The target is guanylate kinase from Pilimelia terevasa.

Target sequence: MPALVLYGAPAAGKDTVTDALKRISPRYSLFPRLKVGPGKTAGYRMSSEAAIEALRAAKEIVWENRRYAALYAIDRPMLDMMLTKGNIPILHMGQPEGIEAVVRHVGPKRCVVVHLWCARVEAIRRLKLRDSVSVAARLKAWDDTPEILSPCLRIDTGVTKPPVTAALIHAQMPDHRRDGALAPPMPG

Starting minibinder: MTEEELEEVAEEVLDLIEKNPKQFKIPDSVPEEEKSRIYKKGGRLVVEFKMDGKKVRKSRPIKQ

Backbone model:
């Protein structure tokens, strides 16, 4: 199965596009990163520093980063399991190096990269509407999110509605039918 | 989402593809099965997908 990387700053629309994709197909599933540290637990697999170190030693960390005083990791066992089970994992990404790590692991032909962006004024508006507690930190993260140089699908979420964005992304996903699947076509 | 709203989504998809032809890979053949797909057939650009359990299909002539 292919993987989907949604690259973009905070408030670029990654969550709303993810929700819209799930309305097209139940195969889309947000990748549940490992998390160590404080803050939101919903959507994560809560872990420990020792467990992360064991994964590092086994070279089972595809990508990790620290943000908001917490450590986040994309681990090989979960990613491979999702792909094998026929899910399309959605990986939210804010750093170009993370895109490269995921594409290297999955393979460029099985990984679609989408850059979701919006004008800064729209990002400010969205951040203030969601939660004012962390607006300053999230806006700094927005300002620090670079353009990516590699080819990708680019969508301005300030002018493109989430269902439209999801339909466009879905149409660009590779065919999930496997070559060599022995489907018995019985002509007679 | 209503069927009318979904048809509007499909029309906006077609608009965006026409405005940004270099961004999108559009096959020249109908994908076989279970397609939420965009493709070219018979001189037309076609979009076909399901959302919220409702199917939509819209098309328009390909501009030369």
């Amino acid at each position: 199965m292919p993987a989907l990387v949604l690259y973009g700053a905070p408030a670029a629309g990654k969550d709303t596009v993810t929700d819209a994709l799930k309305r097209i197909s139940p195969r889309y599933s947000l990748f549940p990163r490992l998390k160590v540290g404080p803050g939101k637990t919903a959507g994560y697999r809560m872990s420990s520093e020792a467990a992360i170190e064991a994964l590092r030693a086994a070279k089972e960390i595809v990508w990790e980063n620290r943000r908001y005083a917490a450590l986040y990791a994309i681990d090989r066992p979960m990613l491979d399991m999702m792909l094998t089970k026929g899910n399309i994992p959605i990986l939210h990404m804010g750093q170009p190096e993370g895109i490269e790590a995921v594409v290297r692991h999955v393979g460029p032909k099985r990984c679609v990269v989408v850059h979701l962006w919006c004008a800064r004024v729209e990002a400010i508006r969205r951040l203030k509407l969601r939660d004012s507690v962390s607006v300053a930190a999230r806006l700094k993260a927005w300002d620090d999110t670079p353009e990516i140089l590699s080819p990708c699908l680019r969508i301005d979420t300030g002018v493109t509605k989430p269902p439209v964005t999801a339909a466009l992304i879905h149409a660009q996903m590779p065919d999930h039918r496997r070559d060599g699947a022995l489907a018995p076509p019985m002509p007679g | 989402m209503t069927e009318e709203e979904l048809e509007e989504v499909a029309e906006e998809v077609l608009d965006l593809i026409e405005k940004n032809p270099k961004q999108f890979k559009i096959p020249d053949s109908v994908p076989e099965e279970e397609k939420s797909r965009i493709y070219k057939k018979g001189g037309r650009l076609v979009v076909e997908f399901k959302m919220d359990g409702k199917k939509v299909r819209k098309s328009r002539p390909i501009k030369q």

All structures and binding effects here are computed, not measured, and may be mistaken.

## Step 1: V9L, F24H, I38F

We begin with three binder mutations, V9L, F24H and I38F, and predicted binding is reduced. The binder's F24 lies against target L153, L168 and Q172, whereas histidine keeps only L168. L9 retains valine's partners and F38 adds target L168, but the backbone hydrogen bond from binder K25 to target Q172 disappears. The smaller, more polar ring at 24 is one plausible cause.

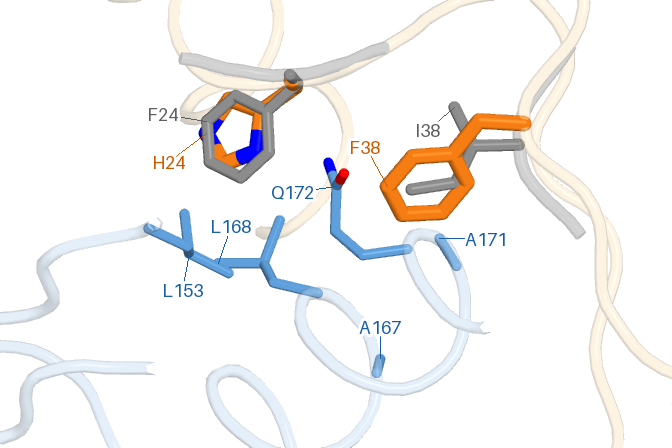
F24H and I38F, with old side chains in gray, new ones in orange, and target residues including L153, L168 and A171 in blue. Throughout, dashed lines are the polar contacts of just the one model drawn; the text counts only contacts that most of the models share.

## Step 2: Q23L

Back on the starting design, Q23L alone gives a predicted loss. Glutamine rests on target L153 and hydrogen-bonds to the backbone of target R154. Leucine cannot form that side-chain bond and finds no lasting contact, suggesting that the polar tip anchors this residue.

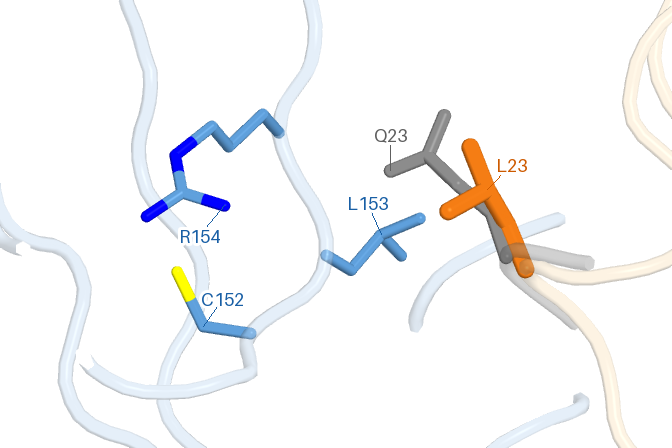
Q23L beside target C152, L153 and R154.

## Step 3: V13Y, K25Q, I38V

With V13Y, K25Q and I38V, the design is predicted to bind far more weakly. It cannot be placed reliably on the target, so we have no new contacts to read. Tyrosine may be too bulky where binder V13 meets target V164 and L168, but that is a guess.

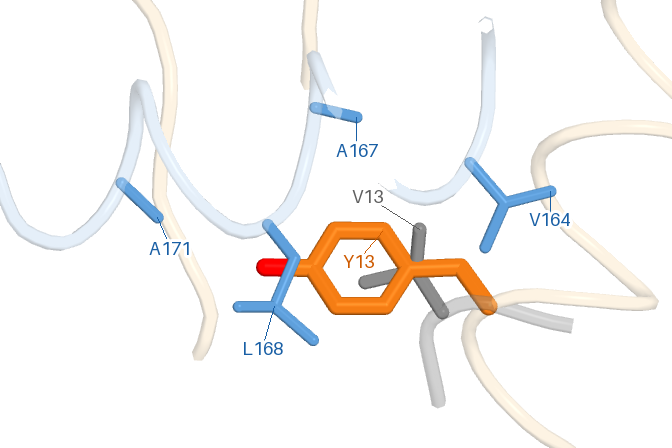
V13Y with target V164, A167, L168 and A171.

## Step 4: E12Q, F24P, I26F

Next come E12Q, F24P and I26F, for a large predicted loss. Neutral Q12 gives up the salt bridge to target K161, P24 loses target L168, and position 26 still only grazes target Q172. The hydrogen bonds from binder Q23 and K25 also vanish, perhaps because proline reshapes their loop.

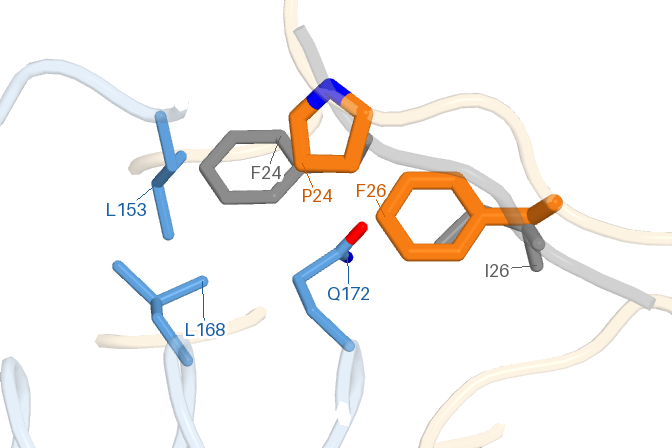
F24P and I26F near target L153, L168 and Q172.

## Step 5: V13A, K50N, M51I

With V13A, K50N and M51I, predicted binding is improved. On the binder's first helix, A13 keeps target L168 but loses V164. On its second strand, N50 has no lasting partner, and I51 keeps target I24 while leaving R23 and P163. The binder also shifts, bringing its E33 against target D175 and its S36 against A171. That resettling may explain the gain, and all three mutations enter the running best.

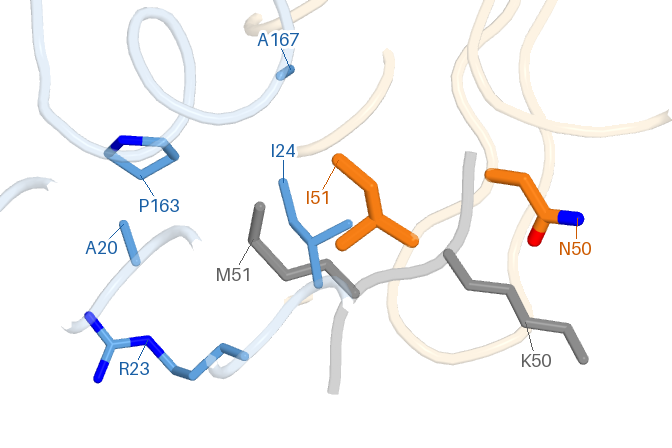
M51I and K50N with target R23, I24 and P163.

## Step 6: S29E

The single mutation S29E is far inferior by the score. Neither serine nor glutamate holds a contact with the target from this loop position, so the contacts leave the result unexplained.

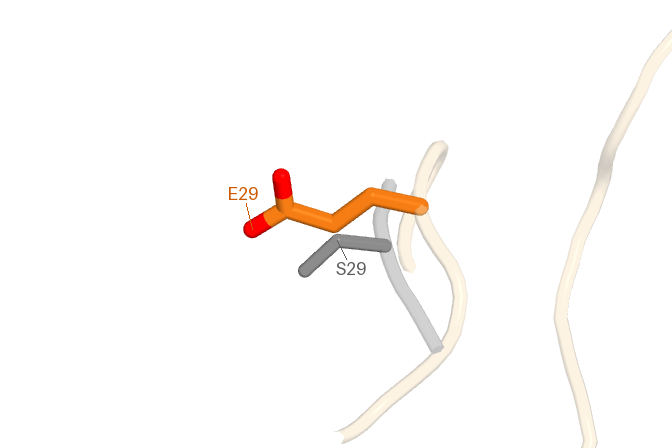
S29E, with no target residue near enough to draw.

## Step 7: V9I, S29E, I51M

Combining V9I, S29E and I51M brings a large predicted loss. I9 still meets target P163 and V164, and M51 still meets target I24, but binder E33 and S36 lose their recent contacts. We can suspect S29E, given its effect alone.

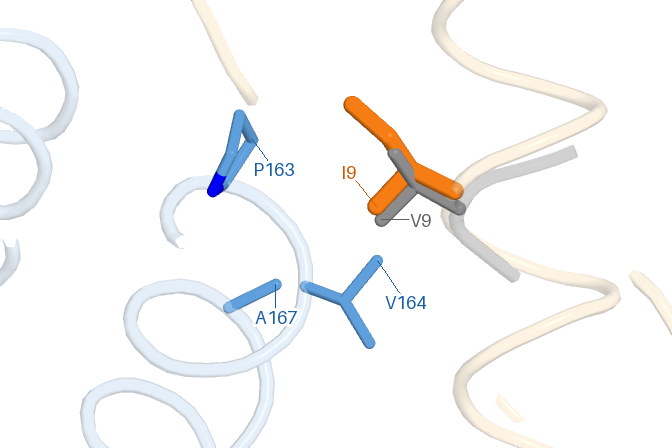
V9I beside target P163, V164 and A167.

## Step 8: R37H

R37H, on the first strand, is expected to make a much weaker binder. Arginine only brushes target A171, and histidine has no persistent partner. Binder E33 also leaves target D175, but these small changes hardly account for so large an effect.

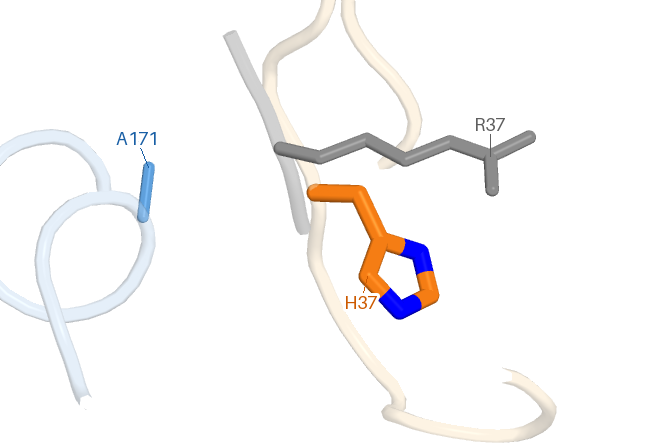
R37H near target A171.

## Step 9: A13V, D28E, P31D, S36V

Now we take A13V, D28E, P31D and S36V, and the design is predicted to bind more tightly. Serine 36 touches target A171; valine, with the binder shifting again, nestles among target I24, A167 and H170. A nonpolar side chain plausibly suits that largely hydrophobic patch. V13 trades target L168 for V164, D31 skims target R177, and E28 has no regular partner. Binder E34 also gains a hydrogen bond to target H170, while I51 leaves target I24. No mutation can take sole credit, and we carry all four forward.

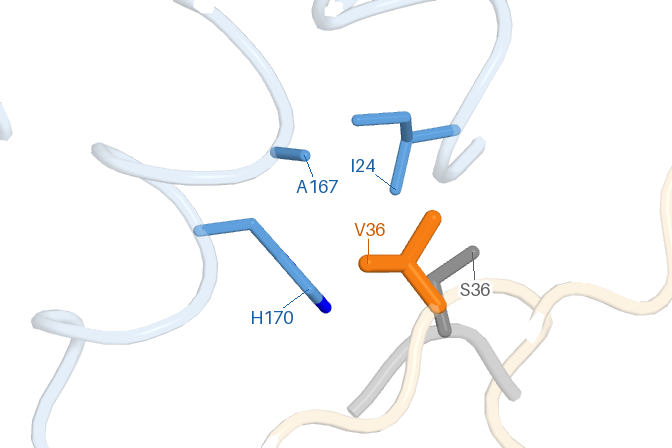
S36V among target I24, A167 and H170, with the old binder laid onto the new pose.

## Step 10: M1A, K25E, V30L, K35R

After M1A, K25E, V30L and K35R, predicted binding is sharply reduced. A1 loses target P163, L30 loses target H176, and binder I38 leaves target A167. E25 keeps the bond to target Q172, which uses the binder's backbone. R35 reaches target I24 and hydrogen-bonds to the backbone of target R23, apparently without compensating.

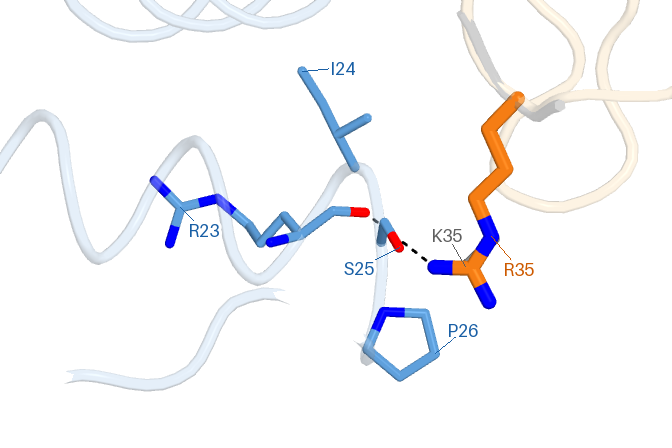
K35R alongside target R23, I24, S25 and P26.

## Step 11: E12V, Q23F, V30Q

The trio E12V, Q23F and V30Q produces a large predicted loss, with no dependable placement on the target. In the running best, E12 touches target V164, V30 touches target H176, and Q23 bonds to target R154. Phenylalanine's side chain cannot supply that hydrogen bond, though we cannot separate the three effects.

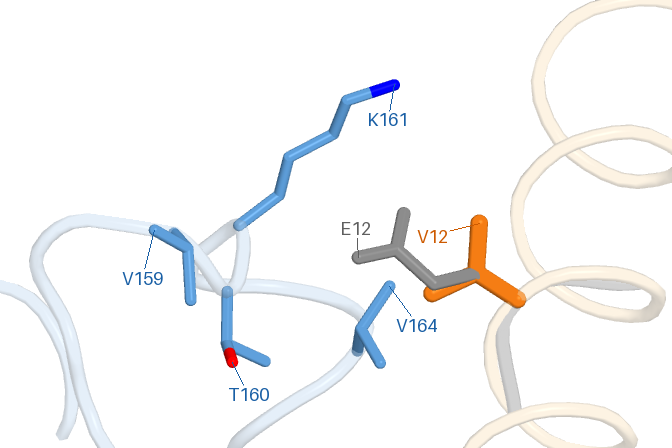
E12V near target K161 and V164, with the variant laid onto the earlier design's pose.

## Step 12: E12Q, K25F, E28R, V30S

A design carrying E12Q, K25F, E28R and V30S is predicted to bind much more weakly. Q12 stays on target V164, F25 keeps its backbone bond, and R28 has no stable partner. The smaller S30 loses target H176, and binder I38 loses target A167. Altered charges may matter too, since the contacts offer only a partial explanation.

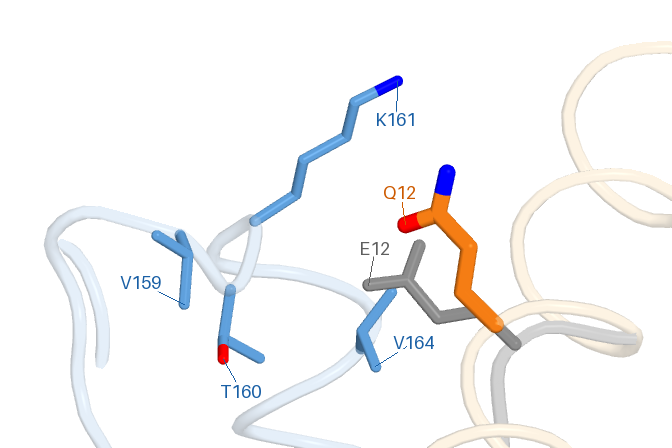
E12Q with target V159, T160, K161 and V164.

## Step 13: I51M

On its own, I51M is superior by the score and joins the running best. Isoleucine here no longer holds a target contact, and the restored methionine merely grazes target R23. Its flexible, unbranched chain may fit more easily, but so faint a contact explains little.

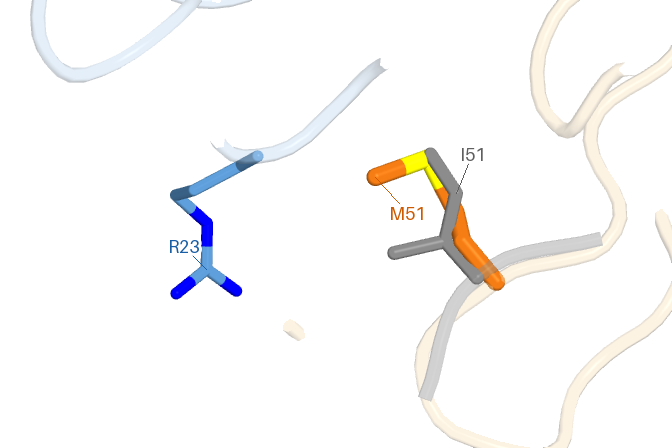
I51M next to target R23.

## Step 14: L16A, E33L, E34I, V36I

Together, L16A, E33L, E34I and V36I are expected to make a weaker binder. A16 and I36 keep their predecessors' partners, and L33 just reaches target D179. I34 exchanges the hydrogen bond to target H170 for contact with target H176, while binder M1 and I38 lose target P163 and A167, respectively. The missing bond, or alanine's thinner cover of target L168, could contribute.

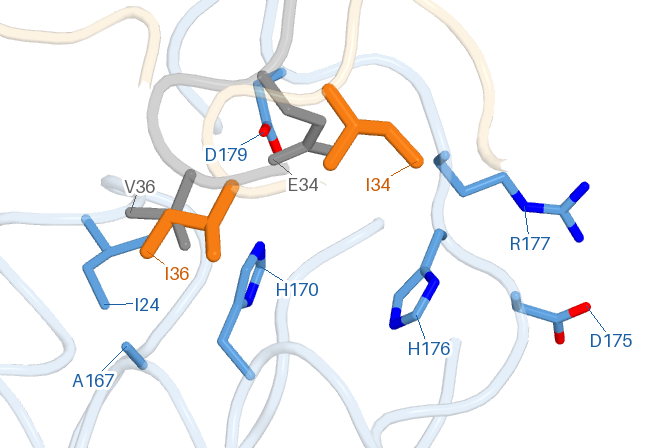
V36I and E34I with target I24, A167, H170 and H176.

## Step 15: Q23L, P27R, D31S, E34K

With Q23L, P27R, D31S and E34K, we see a large predicted loss. The binder shifts, R27 and K34 form salt bridges with target D175, and K34 bonds to the target backbone at H170 and M173. However, L23 lacks the bond to target R154, and S31 loses the salt bridge that D31 by now makes with target R177. New polar contacts need not repay the ones they displace.

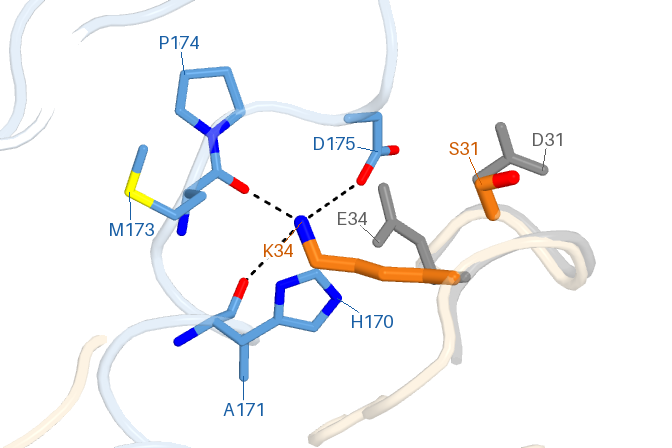
E34K and D31S near target H170, M173 and D175, with the old binder laid onto the new pose.

## Step 16: V9W, F24L, V30N

V9W, F24L and V30N leave predicted binding greatly reduced. The bulky W9 still meets target P163 and V164, while position 30 has no lasting contact before or after. L24 loses target L168, as histidine and proline do. This suggests that phenylalanine best spans the patch, although position 24 is never changed alone.

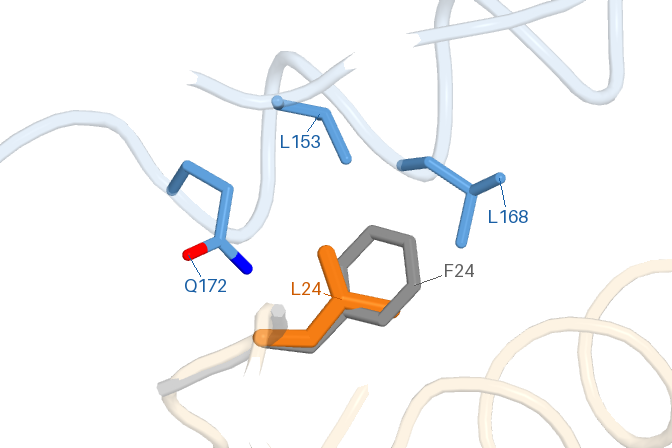
F24L against target L153, L168 and Q172.

## Step 17: V9I

With V9I alone, predicted binding is essentially unchanged, and the running best keeps valine. Both side chains sit against target P163 and V164, so an extra carbon seems tolerated, even though binder M1 loses its contact with P163.

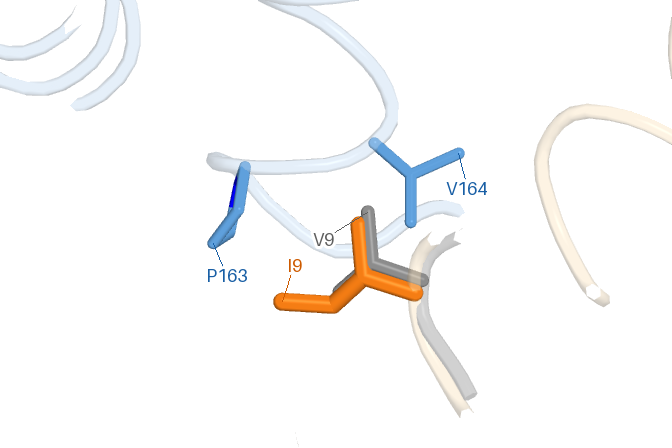
V9I with target P163 and V164.

## What this target wants

The overall best is the design from step 13: MTEEELEEVAEEVLDLIEKNPKQFKIPESVDEEEKVRIYKKGGRLVVEFNMDGKKVRKSRPIKQ

It carries D28E, P31D, S36V and K50N, with positions 13 and 51 back at their original residues. It is predicted to bind far more tightly than the start, and its interface is modelled with confidence.

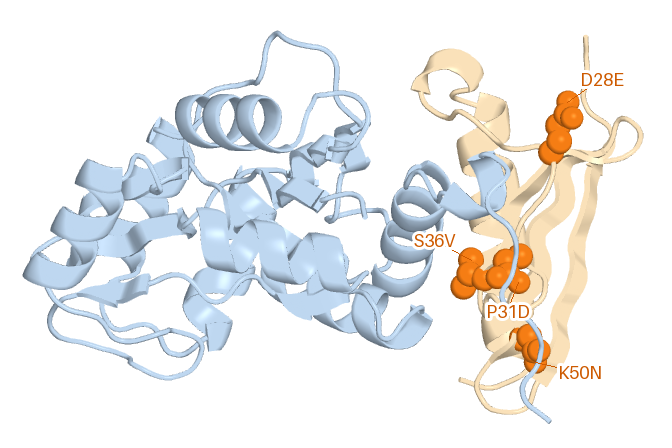
The final complex, with the target in pale blue, the binder in pale orange, and side chains that differ from the start as orange spheres.

The predictions favor a hydrophobic face along the target helix bearing P163, V164, A167, L168 and A171, supplied by binder V9, V13, L16, I17, I38 and F49. They also favor phenylalanine at 24, spanning target L153 and L168, and a branched nonpolar residue at 36, between target I24, A167 and H170.

Around that core, the clearest polar preference is glutamine at 23, bonding to the backbone of target R154. The best design also pairs its acidic E12, D31 and D52 with target K161, R177 and R23, and hydrogen-bonds its E34 and K25 backbone to target H170 and Q172, though none of these is tested alone.

On the binder, the predictions argue directly against Q23L, S29E and R37H. Less certainly, because the evidence comes from combined mutations, they discourage large aromatics at 9 or 13, replacing F24, and removing the acids at 12, 31 and 34.